Student: An aromatic tyrosine sits on a helix at the site of interest in our target, a DUF2019 domain-containing protein from Eubacteriales.

The target sequence is: MSDINAIILEFVDASINNGIAQENGNSNQANKFYRVIQKKIKWLNEHGEICNPIFLKLLHHENDYVRYYTACALLHAKNNDALDTLLALTEKKGLVGFSSKMTIKEYKEGNI

The starting binder, a nanobody, is: QVQLQESGGGLVQSGGSLRLSCAASRNTLIIARMGWYRQAPGNQRELVASIIGDVSTNYVDSVKGRFTISRDIAENTVYLQMNSLNPEDTAVYYCKGMGFSPFSFKDYWGKGTQVTVSS

How should I read the variants?

Tutor: That tyrosine is target Y34; numbering runs sequentially along each chain, not by an antibody scheme. Every structure and binding outcome here is computed, not measured. Each variant carries substitutions in the binder and is compared with the template, the best design so far. The first template is the starting nanobody, which has no reliable placement on the target.

Student: What does F103→W + F105→S do?

Tutor: It is predicted to impair binding. One CDR3 ring grows while another gives way to a small polar side chain. Neither design docks convincingly, so contacts cannot explain the difference.

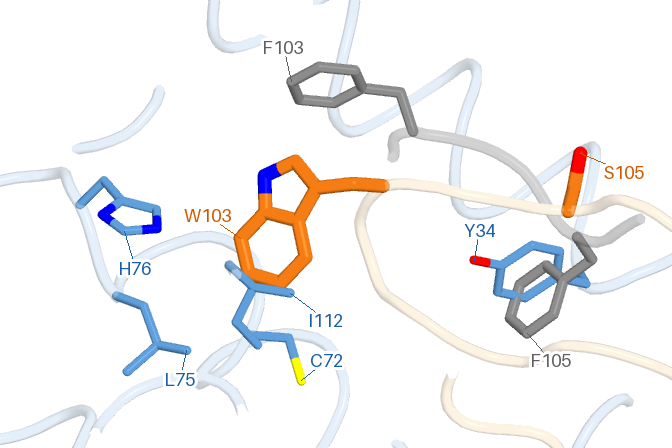
F103→W + F105→S near target Y34, L75 and H76, with the old binder laid onto the new pose, old side chains gray, new ones orange and target residues blue. These views use one predicted model apiece and draw its polar contacts as dashes; the discussion ignores those that don't recur across predictions.

Student: And G53→R + F100→P + S104→L + D107→N?

Tutor: This too is predicted to impair binding. CDR2 gains a positive charge, while CDR3 loses a ring and a negative charge. The pose remains uncertain, and no single substitution can be blamed.

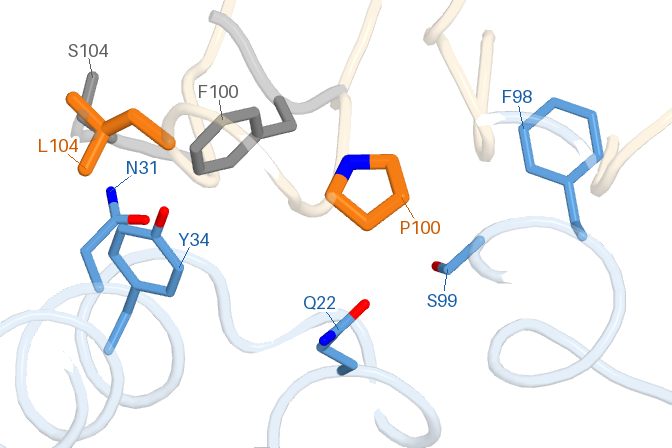
F100→P + S104→L beside target Q22, N31, Y34 and F98.

Student: What about A32→G?

Tutor: It is predicted to improve binding, and becomes the template. The nanobody now takes a defined position, with G32 in CDR1 grazing target L95 and F98. Losing the methyl group may allow a closer approach, or free the loop to bend differently.

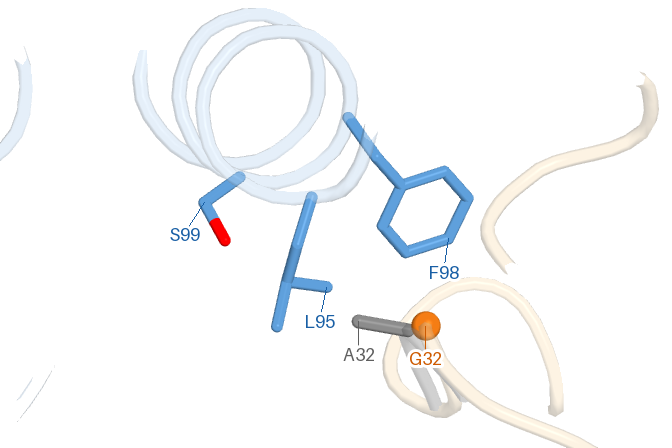
A32→G beside target L95, F98 and S99.

Student: How does M98→S fare?

Tutor: It is predicted to impair binding severely. Binder M98, in CDR3, lies against target Q22, G25 and S27, and with serine the pose becomes unreliable. Serine is probably too short to fill that space.

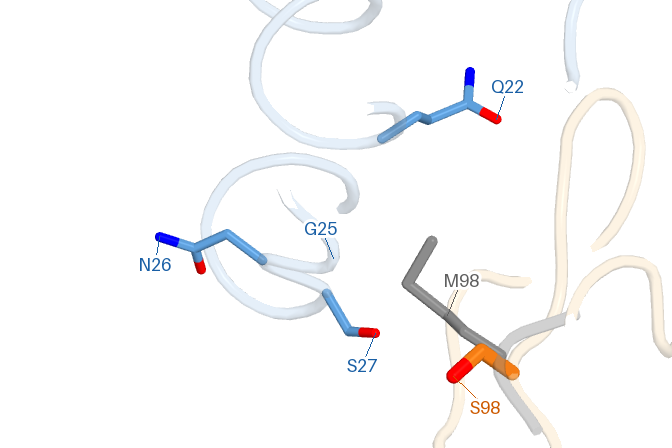
M98→S with target Q22, G25 and S27.

Student: What happens with I52→F + M98→H?

Tutor: Predicted binding is greatly impaired. In the template, I52 in CDR2 rests on target E23, G94 and L95, while binder M98 covers the patch around target G25. The variant has no dependable placement. Rigid rings may fit poorly where aliphatic chains sit, though either substitution could be responsible.

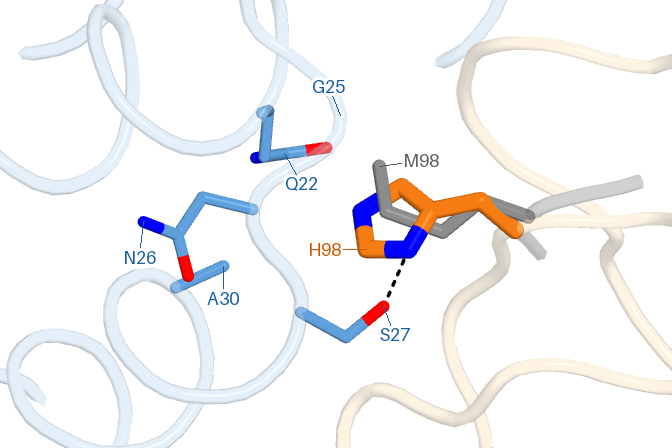
M98→H with target Q22, G25, S27 and A30.

Student: And L29→Q + D107→Y?

Tutor: The pair is predicted to impair binding sharply. It removes both the hydrophobic contact of binder L29 with target M102 and the hydrogen bond from binder D107 to target S27. Either loss, or the bulk of tyrosine, might explain why no clear pose remains.

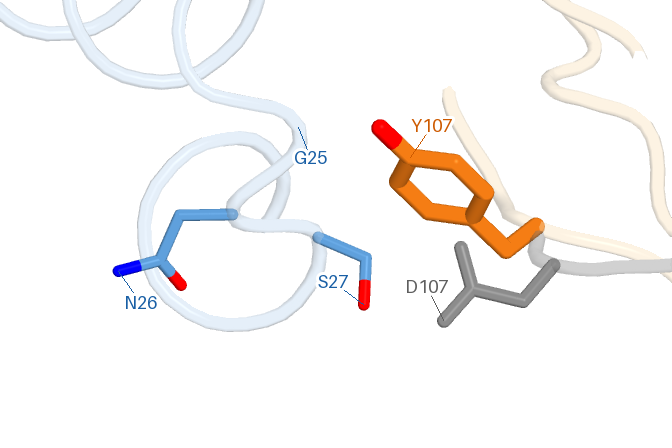
D107→Y near target G25, N26 and S27.

Student: What comes of G32→A + M34→V + I52→T + F105→W?

Tutor: These are predicted to impair binding. The pose shifts, and binder T52 keeps target L95 but loses E23 and G94. Binder F105 lies against target Q22, S27, A30, N31 and Y34, with a backbone hydrogen bond to N31; W105 keeps all but Y34. Binder A32 still grazes target L95 and F98, and binder position 34 has no steady contact either way. A new salt bridge from binder D54 to target K101 and packing of binder R71 against target F98 apparently do not compensate.

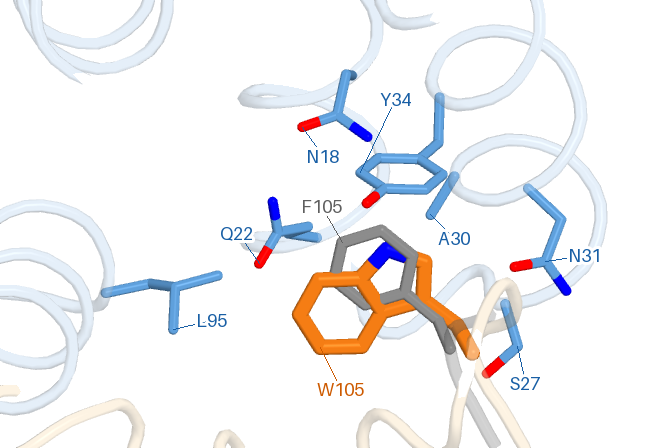
F105→W among target Q22, S27, A30, N31 and Y34.

Student: How about G53→H + F100→P + F105→L + D107→P?

Tutor: A large impairment of binding is predicted. The binder gives up both rings that lean on target Y34, along with the aspartate that bonds to target S27, and cannot be placed with confidence. Two new prolines may also distort CDR3.

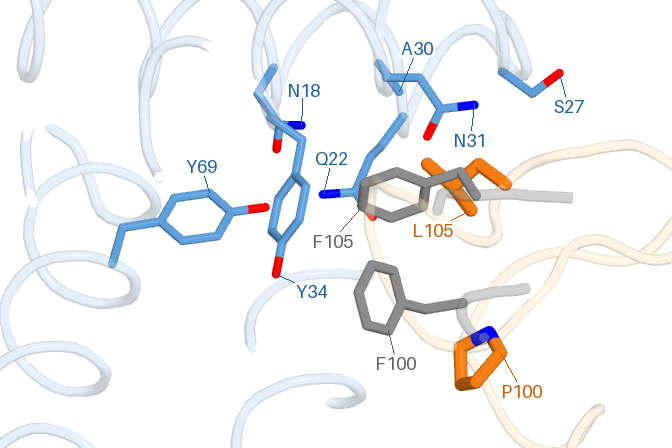
F100→P + F105→L near target Q22, N31 and Y34, with the variant laid onto the earlier design's pose.

Student: What does I30→V do?

Tutor: It leaves predicted binding about the same. Neither side chain at this CDR1 position touches the target consistently, so trimming a carbon plausibly matters little. The template keeps I30.

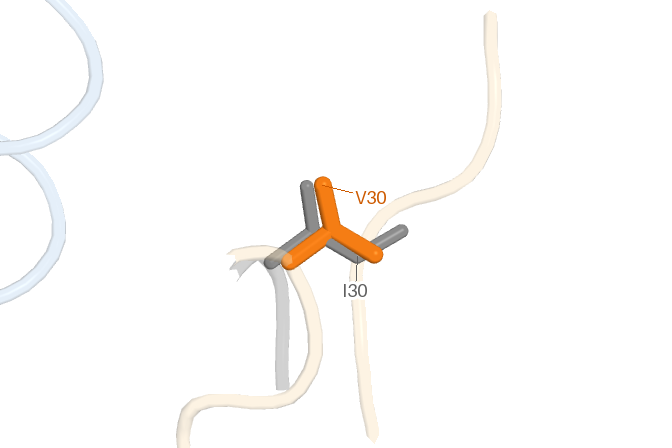
I30→V, with no target residue close enough to be drawn.

Student: And G32→D + G53→K?

Tutor: Together they are predicted to impair binding heavily. Both binder glycines skim target F98, and G32 also skims L95. Charged side chains beside that hydrophobic patch may be crowded and poorly hydrated, which would account for the loss of a defined pose.

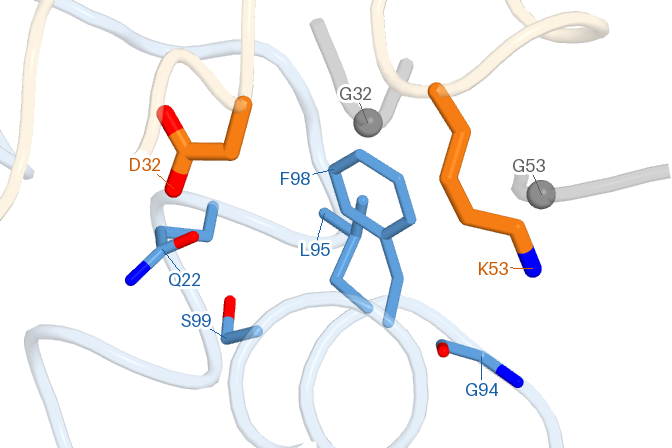
G32→D + G53→K near target G94, L95 and F98.

Student: What about L29→K + G32→K + G53→P + D107→T?

Tutor: This is also predicted to impair binding severely, and the docking becomes uncertain. Lysines replace residues facing hydrophobic target L95, F98 and M102, proline constrains CDR2, and target S27 loses its aspartate partner. Any of these could contribute.

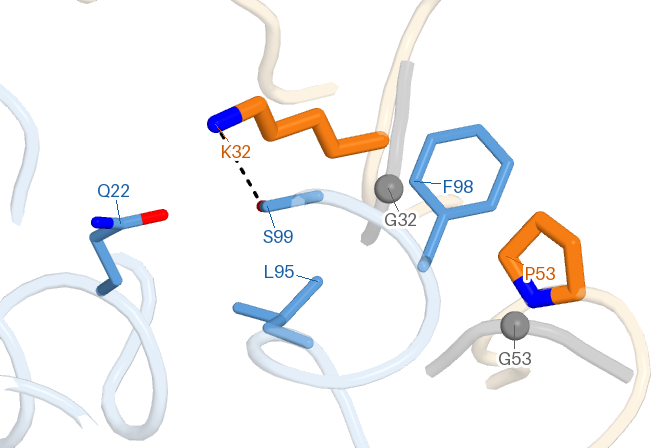
G32→K + G53→P beside target Q22, L95 and F98.

Student: How does L29→V + F100→Q turn out?

Tutor: Predicted binding is essentially unchanged, and the template stays. Binder V29 loses target M102, and Q100 only brushes target Y34, Y68, Y69 and S99. Meanwhile binder I30 settles against target F98 and M102, and binder P102 gains a backbone hydrogen bond to target Y34. The gains seem to offset the losses.

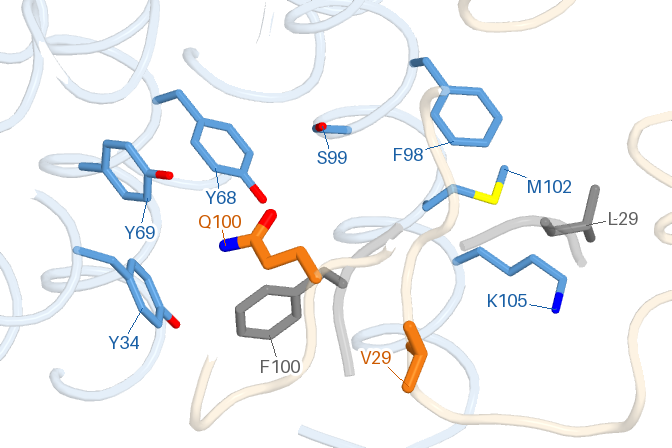
L29→V + F100→Q with target Y34, Y68, F98 and M102.

Student: And F105→G?

Tutor: It is predicted to impair binding greatly. Glycine removes the ring that spans target Q22, S27, A30, N31 and Y34, and no trustworthy pose survives. As this is the only substitution, it suggests that the ring anchors CDR3.

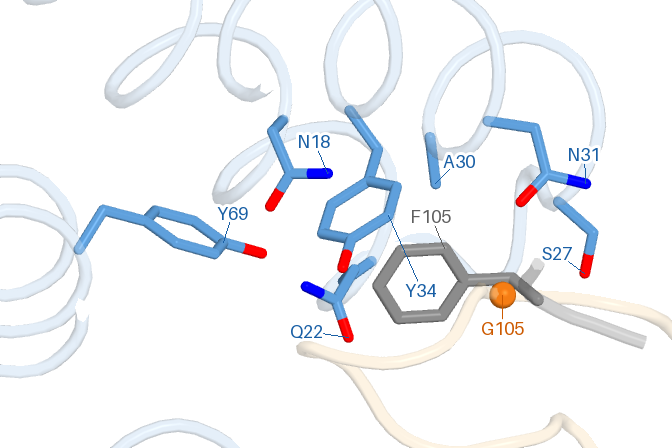
F105→G among target Q22, S27, A30, N31 and Y34.

Student: What does G32→N do?

Tutor: The prediction is impaired binding. Binder N32 hydrogen-bonds to target Q22 and presses on L95, and binder I30 gains target M102, so the contacts alone do not explain it. Glycine's small size or backbone freedom may be worth more, which fits the variants carrying alanine, aspartate and lysine here.

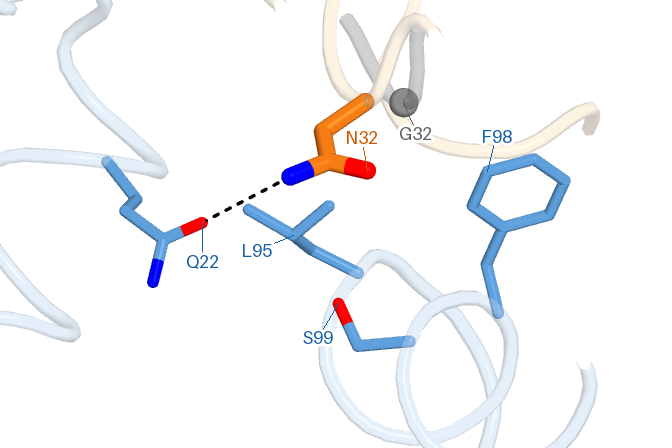
G32→N beside target Q22, L95 and F98.

Student: What happens with P102→L + F103→G?

Tutor: This pair is predicted to improve binding, and joins G32 in the template. Binder position 102 still lacks a steady contact and 103 still only brushes target Y34, so the contacts offer no reason. Perhaps CDR3 relaxes without the proline and the bulky ring.

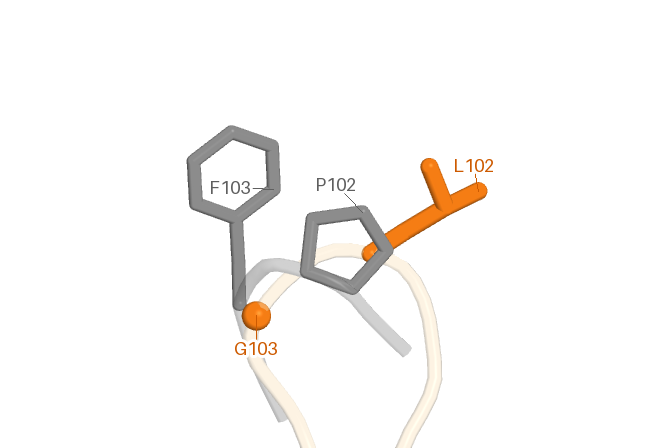
P102→L + F103→G, with no target residue near enough to be drawn.

Student: And I30→N?

Tutor: Predicted binding improves, so N30 is carried forward. Neither residue makes a lasting contact with the target. Since valine changes little here, polarity or a different CDR1 shape may be what helps, but that is conjecture.

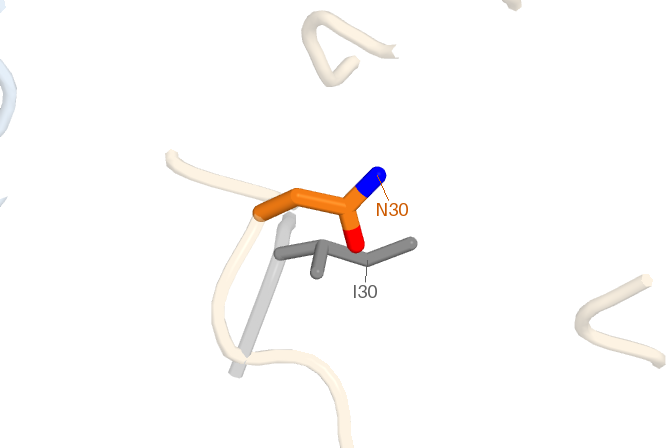
I30→N, with no target residue within drawing range.

Student: What about F105→W by itself?

Tutor: It makes no appreciable difference to predicted binding, and the template keeps F105. Tryptophan covers the same target residues and retains the backbone hydrogen bond to target N31. Either aromatic seems to serve.

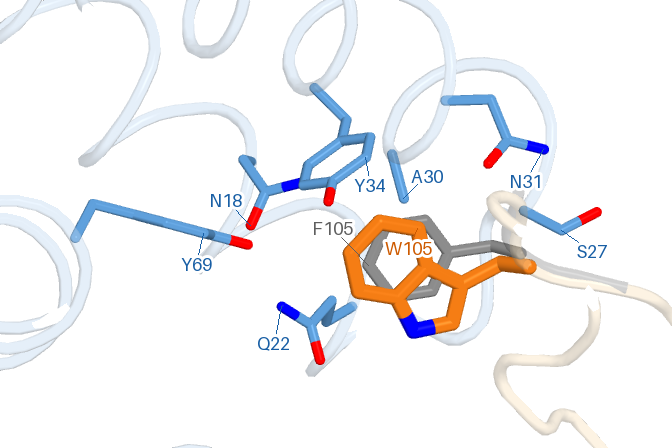
F105→W with target Q22, S27, A30, N31 and Y34.

Student: How does L29→S + G53→D + S104→L + F105→W fare?

Tutor: It is predicted to improve binding, and becomes the template. Where binder G53 only skims target F98, D53 forms a salt bridge with target K101. Binder L104 lies against target N31 and Y34, whereas serine just reaches N31. Binder W105 now hydrogen-bonds to target Q22 and trades A30 and Y34 for L95 and F98. Binder S29, like the leucine before it, only grazes target F98 and M102.

The rest of CDR3 adjusts. Binder F100 moves from target Y34 to S99 and M102, binder L102 gains a backbone hydrogen bond to target Y34, and binder M98 lets go of target Q22 and S27. The charge pair and added hydrophobic packing are plausible contributors, but the gain belongs to the set.

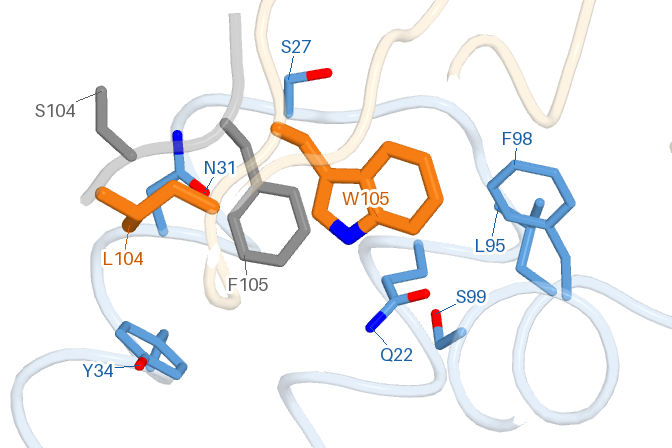
S104→L + F105→W among target Q22, N31, Y34, L95 and F98.

Student: Which design is best overall?

Tutor: That one, carrying L29→S + I30→N + A32→G + G53→D + P102→L + F103→G + S104→L + F105→W. It is predicted to bind far better than the start, with a confidently modelled interface.

Its sequence is: QVQLQESGGGLVQSGGSLRLSCAASRNTSNIGRMGWYRQAPGNQRELVASIIDDVSTNYVDSVKGRFTISRDIAENTVYLQMNSLNPEDTAVYYCKGMGFSLGLWKDYWGKGTQVTVSS

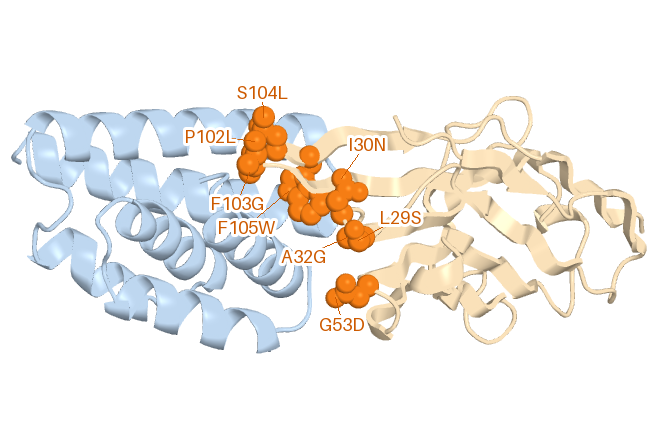
The whole final complex, with the target pale blue, the binder pale orange and side chains that differ from the start as orange spheres.

Student: So what does this target want from a binder?

Tutor: The predictions favor an interface led by CDR3, with a large aromatic at binder position 105 lying against target Q22 and S27 and making a backbone hydrogen bond to N31. They favor methionine over serine at binder position 98, next to target G25. Around these, binder R33 rests on target G25 and L95, binder K96 hydrogen-bonds to the G25 backbone, and binder L102 contacts target E106 and forms backbone hydrogen bonds with it and Y34. In CDR1, they favor glycine at 32, facing target L95 and F98, and asparagine at 30, which has no steady contact.

Other preferences rest only on combined substitutions: isoleucine at binder position 52 against target G94 and L95, aspartate at 53 opposite target K101, leucine at 104 against target Y34, aspartate at 107 for target S27, and leucine with glycine at 102 and 103.

They disfavor stripping the ring from binder position 105, shortening 98 to serine and enlarging 32. Variants that add positive charge near target F98 or new prolines to CDR3 also do poorly, though always alongside other substitutions.